Engineering an antibody Fv against a centrosomal protein

Target, a centrosomal protein: MADKTIDEMSDIETKVITLMELGELDDAVTDYIGLLQDAIIQYQGKLYSKNSEIMRLKSTLEKQKPVD

Starting Fv, with heavy (HC) and light (LC) chains each numbered sequentially: VH: EVQLVESGGGLVQPGRSLTLSCGASGFRFRAYSMHWVRQAPGKGLEWVSGIGRAGSTLGYADSVKGRFIISRDNAKNSLYLHMRSLTAEDTALYYCAKGRPDLRRGPPGIEYWGQGTLVTVSS VL: QSVLTQPPSVSAAPGQKVAISCSGSTSNIGDAGASWYQQFPGTAPKLLLYDNNKRASGIPDRFSGSKSGTSATLGITGLQTGDEAVYFCSTWDLLNQVILFGGGTKLTVL

All structures and binding changes were predicted computationally, and none was measured in the laboratory.

Trial 1. The starting design, the first baseline, received HC Arg28Lys, Arg53Lys and Arg105Gly. HC Arg28 had bonded to target Met20, Leu25, Asp27 and Thr30, and HC Arg53 to target Gln37, while HC Arg105 grazed target Gln44. The set was predicted to be roughly neutral for binding and was not kept. The lysines preserved the bonds to target Leu25, Asp27 and Gln37, which may explain why the shorter cations sufficed.

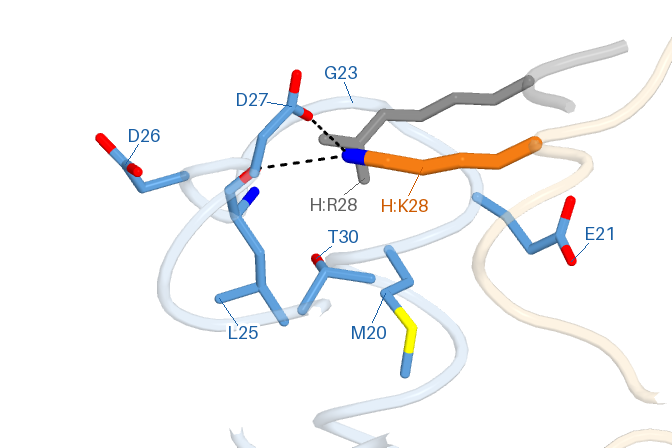
HC Arg28Lys is shown near target Leu25, Asp27 and Thr30, with the old side chain gray, the new one orange and target residues blue. In every panel, a dashed line is a polar contact in that particular model; a bond that most other predictions lack is treated as absent in the text.

Trial 2. HC Arg105Gly was paired with LC Leu94Phe, where leucine had rested against target Gln44 and Tyr48. All told, the variant was predicted to bind more strongly, and it became the baseline. Phenylalanine kept both partners, and the backbone at HC 103 and 104 gained hydrogen bonds to target Glu13. An aromatic ring may suit the tyrosine, and glycine may have let its loop settle, but neither replacement was tested alone.

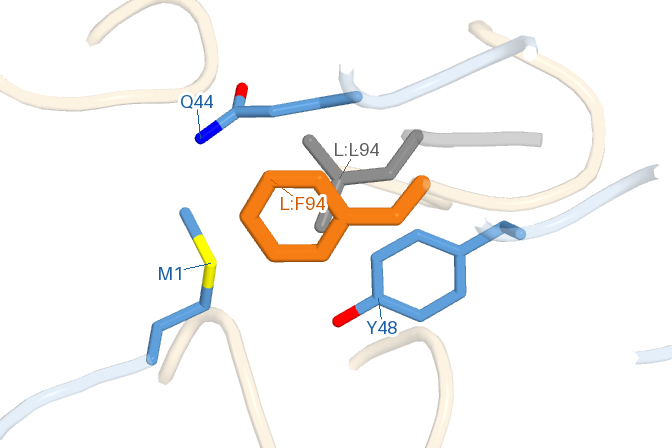
LC Leu94Phe is shown with target Gln44 and Tyr48.

Trial 3. HC Arg28Lys returned with HC Asp102Thr and Arg104Val. The aspartate had lain near the like-charged target Glu13, with which HC Arg104 formed a salt bridge. These replacements made the modelled Fv bind better and were carried forward. HC Lys28 still paired with target Asp27, and HC Val104 met target Ile40. Reduced repulsion and new hydrophobic packing plausibly outweighed the lost salt bridge.

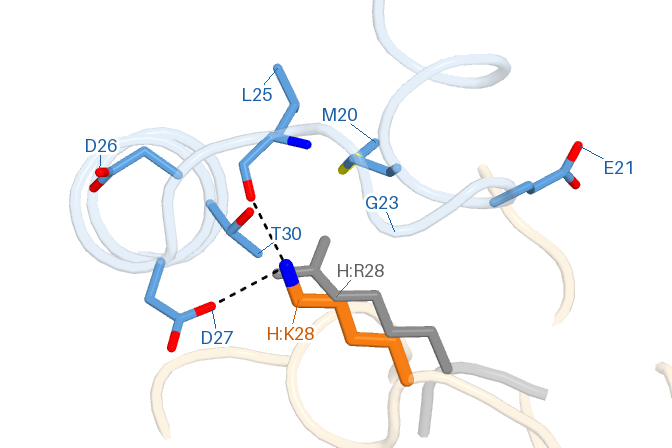
HC Arg28Lys is shown with target Met20, Leu25 and Asp27.

Trial 4. HC Leu103Lys was combined with LC Trp92Tyr and Gln97Met. The leucine had packed against target Glu13 and Ile17, the tryptophan grazed target Ile41, and the glutamine met target Gly45. Together they yielded a looser predicted binder and were dropped. Methionine added contacts and tyrosine stayed marginal, while lysine largely lost the leucine's packing, probably because a charged tip suits a hydrophobic patch poorly.

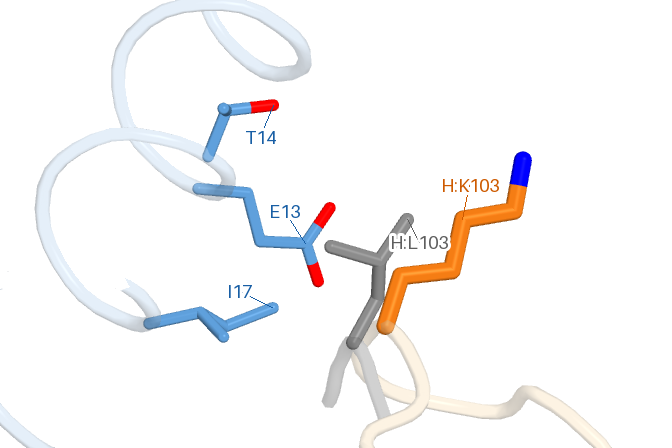
HC Leu103Lys is shown with target Glu13, Thr14 and Ile17.

Trial 5. HC Gly55His and Thr102Leu accompanied LC Trp92Phe. The glycine backbone had bonded to target Asp38, and the other two residues lightly touched target Gln37 and Ile41, respectively. The set was predicted to be detrimental to binding, and the baseline stood. Leucine and phenylalanine packed more closely, but histidine held no stable contact and the Fv shifted. Lost backbone bonds from HC 54–56 to target Asp38 may have outweighed the packing.

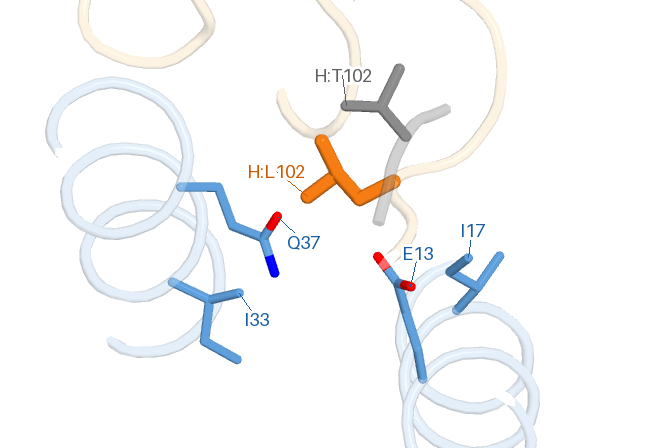
HC Thr102Leu is shown with target Ile33 and Gln37.

Trial 6. The replacements were HC Arg30Asn, Ala54Tyr and Thr102Gln, with LC Leu95Met. In that order, the old residues had contacted target Asp27 and Asp31; Gly34, Leu35 and Asp38; Gln37, lightly; and Tyr48. Overall, the variant bound more weakly in the prediction and was discarded. Tyrosine and methionine widened their contacts, and glutamine made only glancing ones. Asparagine lost the arginine's salt bridges to the aspartates, a likely cost.

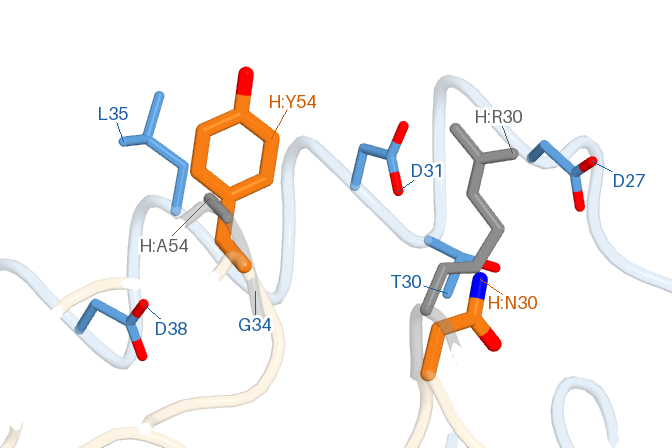
HC Ala54Tyr and Arg30Asn are shown with target Asp27, Asp31 and Leu35.

Trial 7. HC Ala31Phe and Pro108Ala replaced an alanine that grazed target Thr30 and a proline that lay against target Ile41. The pair worsened predicted binding and was not kept. Phenylalanine reached target Met20, but HC Ala108 lost contact and HC Lys28 released the target Leu25 backbone. Either loss might have outweighed the ring's packing.

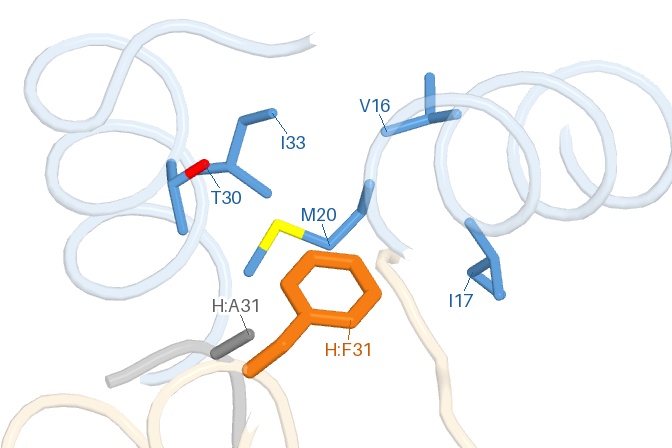
HC Ala31Phe is shown with target Met20 and Thr30.

Trial 8. HC Arg30Ile, Ser56Pro and Gly105Pro changed residues that had bonded, respectively, to target Asp27 and Asp31, to Asp38, and to Gln37 and Gln44. They yielded a far looser predicted binder, leaving the baseline unchanged. All those bonds disappeared. This probably reflected isoleucine's lack of charge and proline's lack of any hydrogen-bond donor.

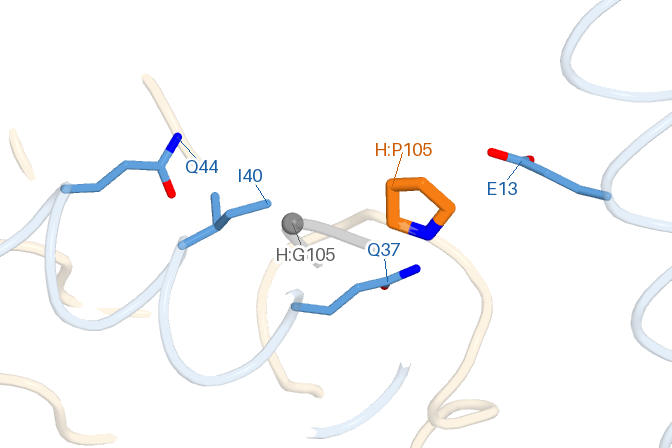
HC Gly105Pro is shown with target Gln37 and Gln44.

Trial 9. HC Ser33Ile, Arg53Lys, Ala54Ile and Gly106Pro were made together. The serine had no stable contact, the arginine and alanine lay around target Gly34, and the glycine backbone bonded to target Gln37. The set was predicted to benefit binding and became the baseline. HC Ile54 covered target Asp31, Gly34 and Leu35, and HC Lys53 hydrogen-bonded to target Gln37. The other new residues touched only lightly, but HC Leu103 now reached target Ile33. Broader packing may explain the gain, though no single replacement could be credited.

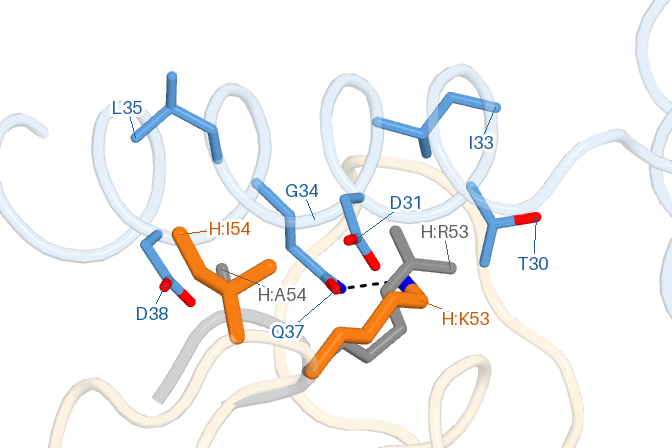
HC Arg53Lys and Ala54Ile are shown with target Gly34, Leu35 and Gln37.

Trial 10. HC Ile33Ser, Ile54Ala and Thr102Ile were combined with LC Phe94Leu. HC Ile33 had grazed target Gln37, to which HC Thr102 hydrogen-bonded; HC Ile54 reached target Asp31, and LC Phe94 spanned target Gln44 and Tyr48. All told, the variant was predicted to bind much more weakly and was dropped. The smaller residues released target Asp31 and Gln44, and HC Ile102 bonded only through its backbone. Lost bulk and the missing hydroxyl may both have contributed.

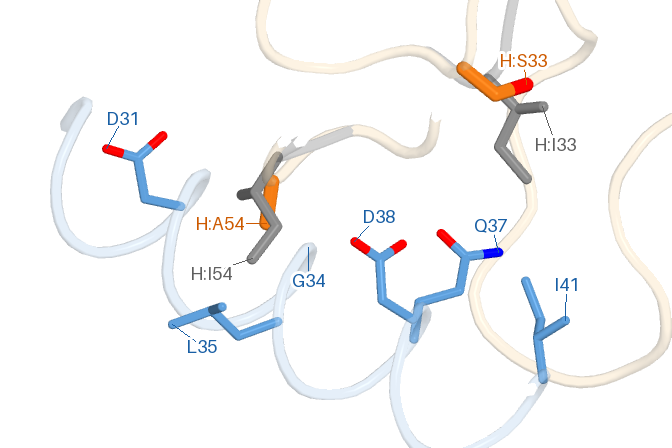
HC Ile54Ala and Ile33Ser are shown with target Asp31, Leu35 and Gln37.

Trial 11. HC Lys28Leu and Ile33Val replaced the lysine that held target Asp27 and the Leu25 backbone, and the isoleucine beside target Gln37. They made predicted binding far worse and were discarded. Leucine merely brushed target Met20, and valine had no lasting contact. Since arginine and lysine had both served at HC 28, losing the positive charge was the likelier cause.

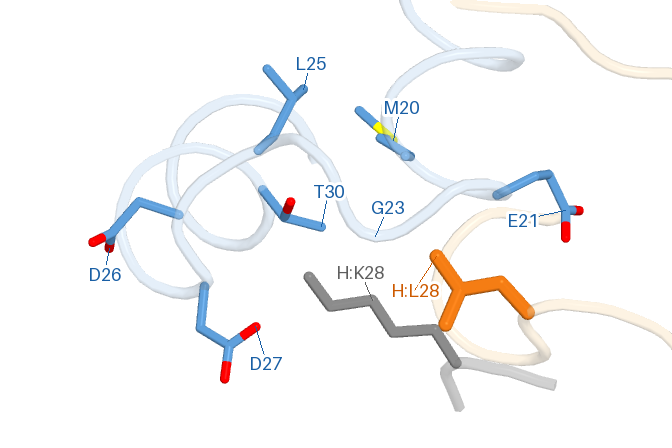
HC Lys28Leu is shown with target Met20, Leu25 and Asp27.

Trial 12. HC Thr57Pro and Gly99Asp altered residues without stable target contacts. They yielded a predicted binder about equivalent to the baseline, which was retained. Neither new residue engaged the target, presumably explaining the indifference.

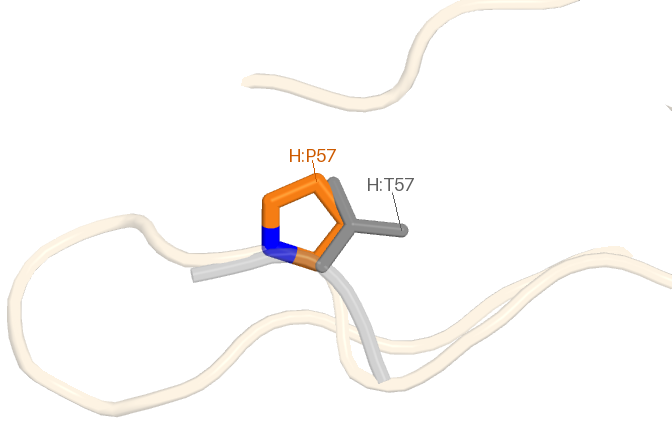
HC Thr57Pro is shown, with no target residue near enough to draw.

Trial 13. HC Pro101His and Pro107Leu joined LC Leu95Asn. In order, the old residues had packed against target Ile17 and Glu21; Ile41; and Tyr48 and Ser49. The set was predicted to be highly detrimental and was not kept. Histidine retained only target Ile17, and the others made glancing contacts. Thinner packing, perhaps with a floppier loop once the prolines were gone, could explain the decline.

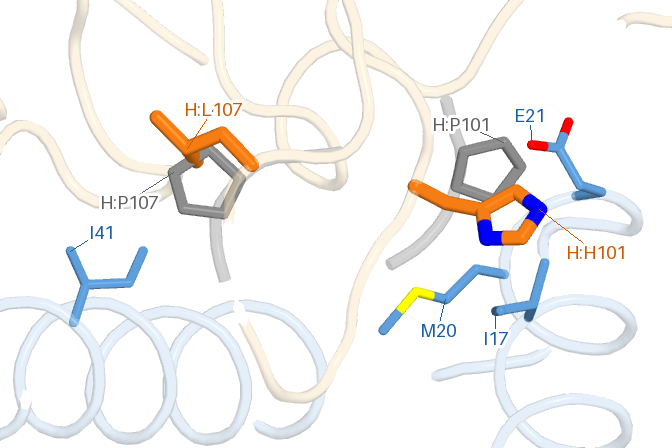
HC Pro101His and Pro107Leu are shown with target Ile17, Glu21 and Ile41.

Trial 14. HC Ser56Asp accompanied LC Ser27Asn and Trp92Ser. The HC serine had hydrogen-bonded to target Asp38, while the LC residues touched target Tyr48 and, lightly, Ile41. Overall, the variant was expected to bind far more weakly, and the baseline stood. Asparagine kept its contact and LC Ser92 had none. HC Asp56 faced target Asp38, probably exchanging a hydrogen bond for repulsion.

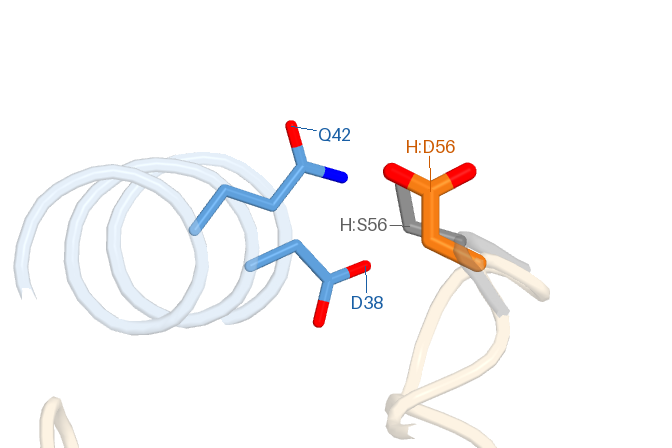
HC Ser56Asp is shown with target Asp38 and Gln42.

Trial 15. HC Ala31Thr, Leu103Met and Pro107Trp were made with LC Gln97Met. The old residues had met, respectively, target Met20, the patch around Ile17, Ile41 and Gly45. The changes made the modelled Fv bind much worse and were dropped. HC Thr31 and Met103 kept their partners, tryptophan moved to target Gln44, and LC Met97 reached target Ile41. These contacts did not explain so large a decline, although HC Lys28 also lost its bonds.

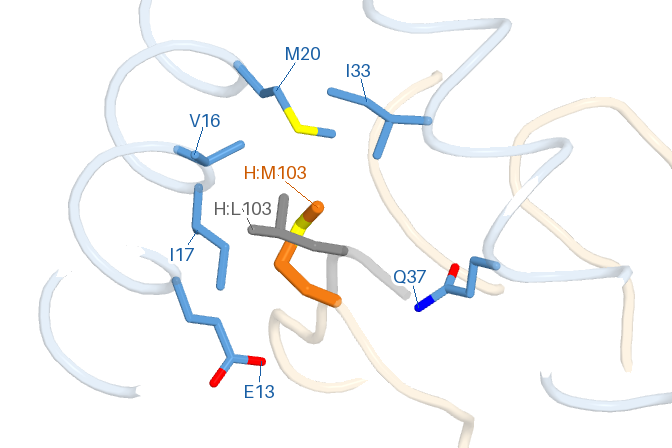
HC Leu103Met is shown with target Val16, Ile17 and Ile33.

Trial 16. HC Thr57Pro was paired with LC Ile99Leu, both at positions lacking stable target contact. The result was a predicted binder comparable to the baseline, which stayed in place. The contacts were unchanged, suggesting that both positions lay outside the binding surface.

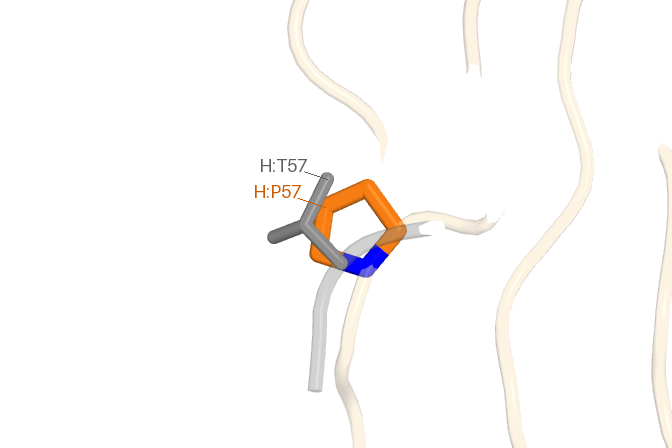
HC Thr57Pro is shown without any nearby target residue.

Trial 17. HC Leu58Glu, Leu103Gly, Gly105Asn and Pro107His were combined. HC Leu58 and Pro107 had adjoined target Ile41, HC Leu103 covered the patch around target Ile17, and the HC Gly105 backbone bonded to target Gln37. The set was predicted to be strongly detrimental and was discarded. The new glycine scarcely reached the target, and the other three lost contact. Stripping away hydrophobic side chains was a likely cause.

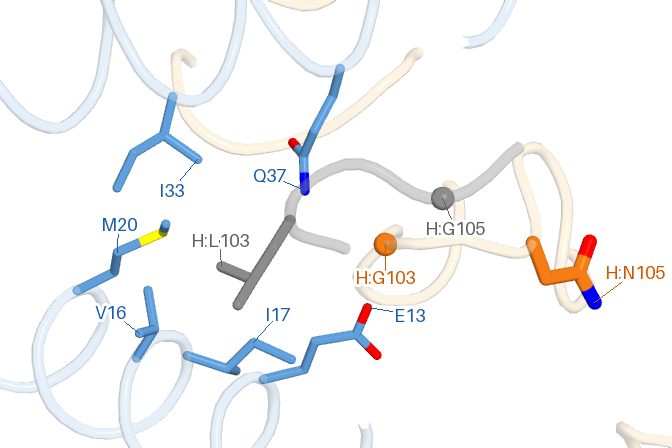
HC Leu103Gly and Gly105Asn are shown with target Ile17, Ile33 and Gln37.

Trial 18. HC Arg30Lys and Leu103His accompanied LC Ser27Leu and Leu95Tyr. The arginine had paired with target Asp27 and Asp31, HC Leu103 covered target Glu13, Val16, Ile17 and Ile33, and both LC residues met target Tyr48. All told, predicted binding was far weaker, and the baseline stood. The Fv shifted, although lysine kept the salt bridges and LC Leu27 its contact. Histidine held only target Glu13, and LC Tyr95 left target Tyr48 for Ser52, again suggesting a cost in hydrophobic packing.

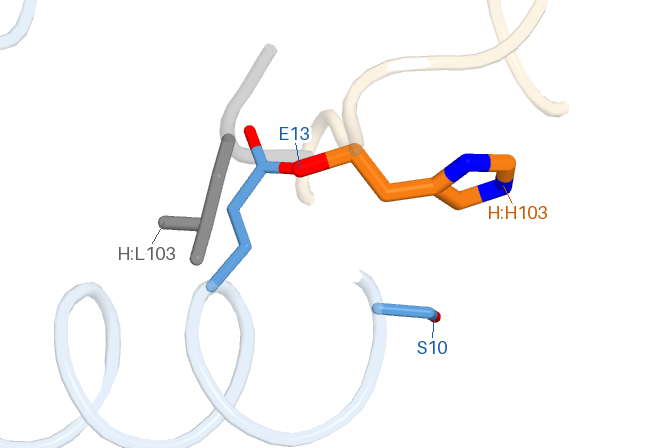
HC Leu103His is shown with target Ser10 and Glu13, the old binder overlaid on the new pose.

The best design came from trial 9 and was predicted to bind far better than the start, with moderate confidence in its modelled interface. It carried HC Arg28Lys, Ser33Ile, Arg53Lys, Ala54Ile, Asp102Thr, Arg104Val, Arg105Gly and Gly106Pro, with LC Leu94Phe.

Final sequence: VH: EVQLVESGGGLVQPGRSLTLSCGASGFKFRAYIMHWVRQAPGKGLEWVSGIGKIGSTLGYADSVKGRFIISRDNAKNSLYLHMRSLTAEDTALYYCAKGRPTLVGPPPGIEYWGQGTLVTVSS VL: QSVLTQPPSVSAAPGQKVAISCSGSTSNIGDAGASWYQQFPGTAPKLLLYDNNKRASGIPDRFSGSKSGTSATLGITGLQTGDEAVYFCSTWDFLNQVILFGGGTKLTVL

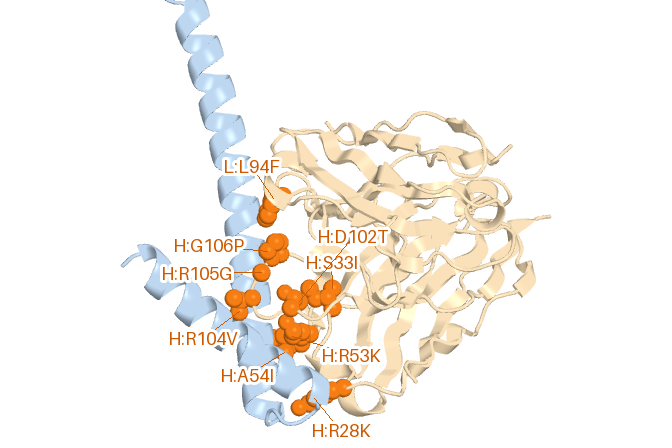
The final complex is shown with the target pale blue, the binder pale orange and side chains that differ from the start as orange spheres.

Because replacements came in groups, the preferences at single positions remained inferences. Opposite the target's acidic residues, the predictions favored cations at HC 28 and 30, facing target Asp27 and Asp31, and a small hydrogen-bond donor at HC 56, facing target Asp38. Around target Gln37 they favored the donors HC Lys53 and Thr102 and the backbone of HC Gly105.

Elsewhere they favored hydrophobic packing: HC Leu103 on target Val16, Ile17 and Ile33, HC Ile54 on target Leu35, HC Val104 on target Ile40, HC Pro101 and Pro107 on target Ile17 and Ile41, and LC Phe94 and Leu95 around target Tyr48. They disfavored variants that removed the charge at HC 28 or 30, put aspartate or proline at HC 56, or replaced HC Leu103 or its loop's contacting prolines, even when new contacts formed elsewhere.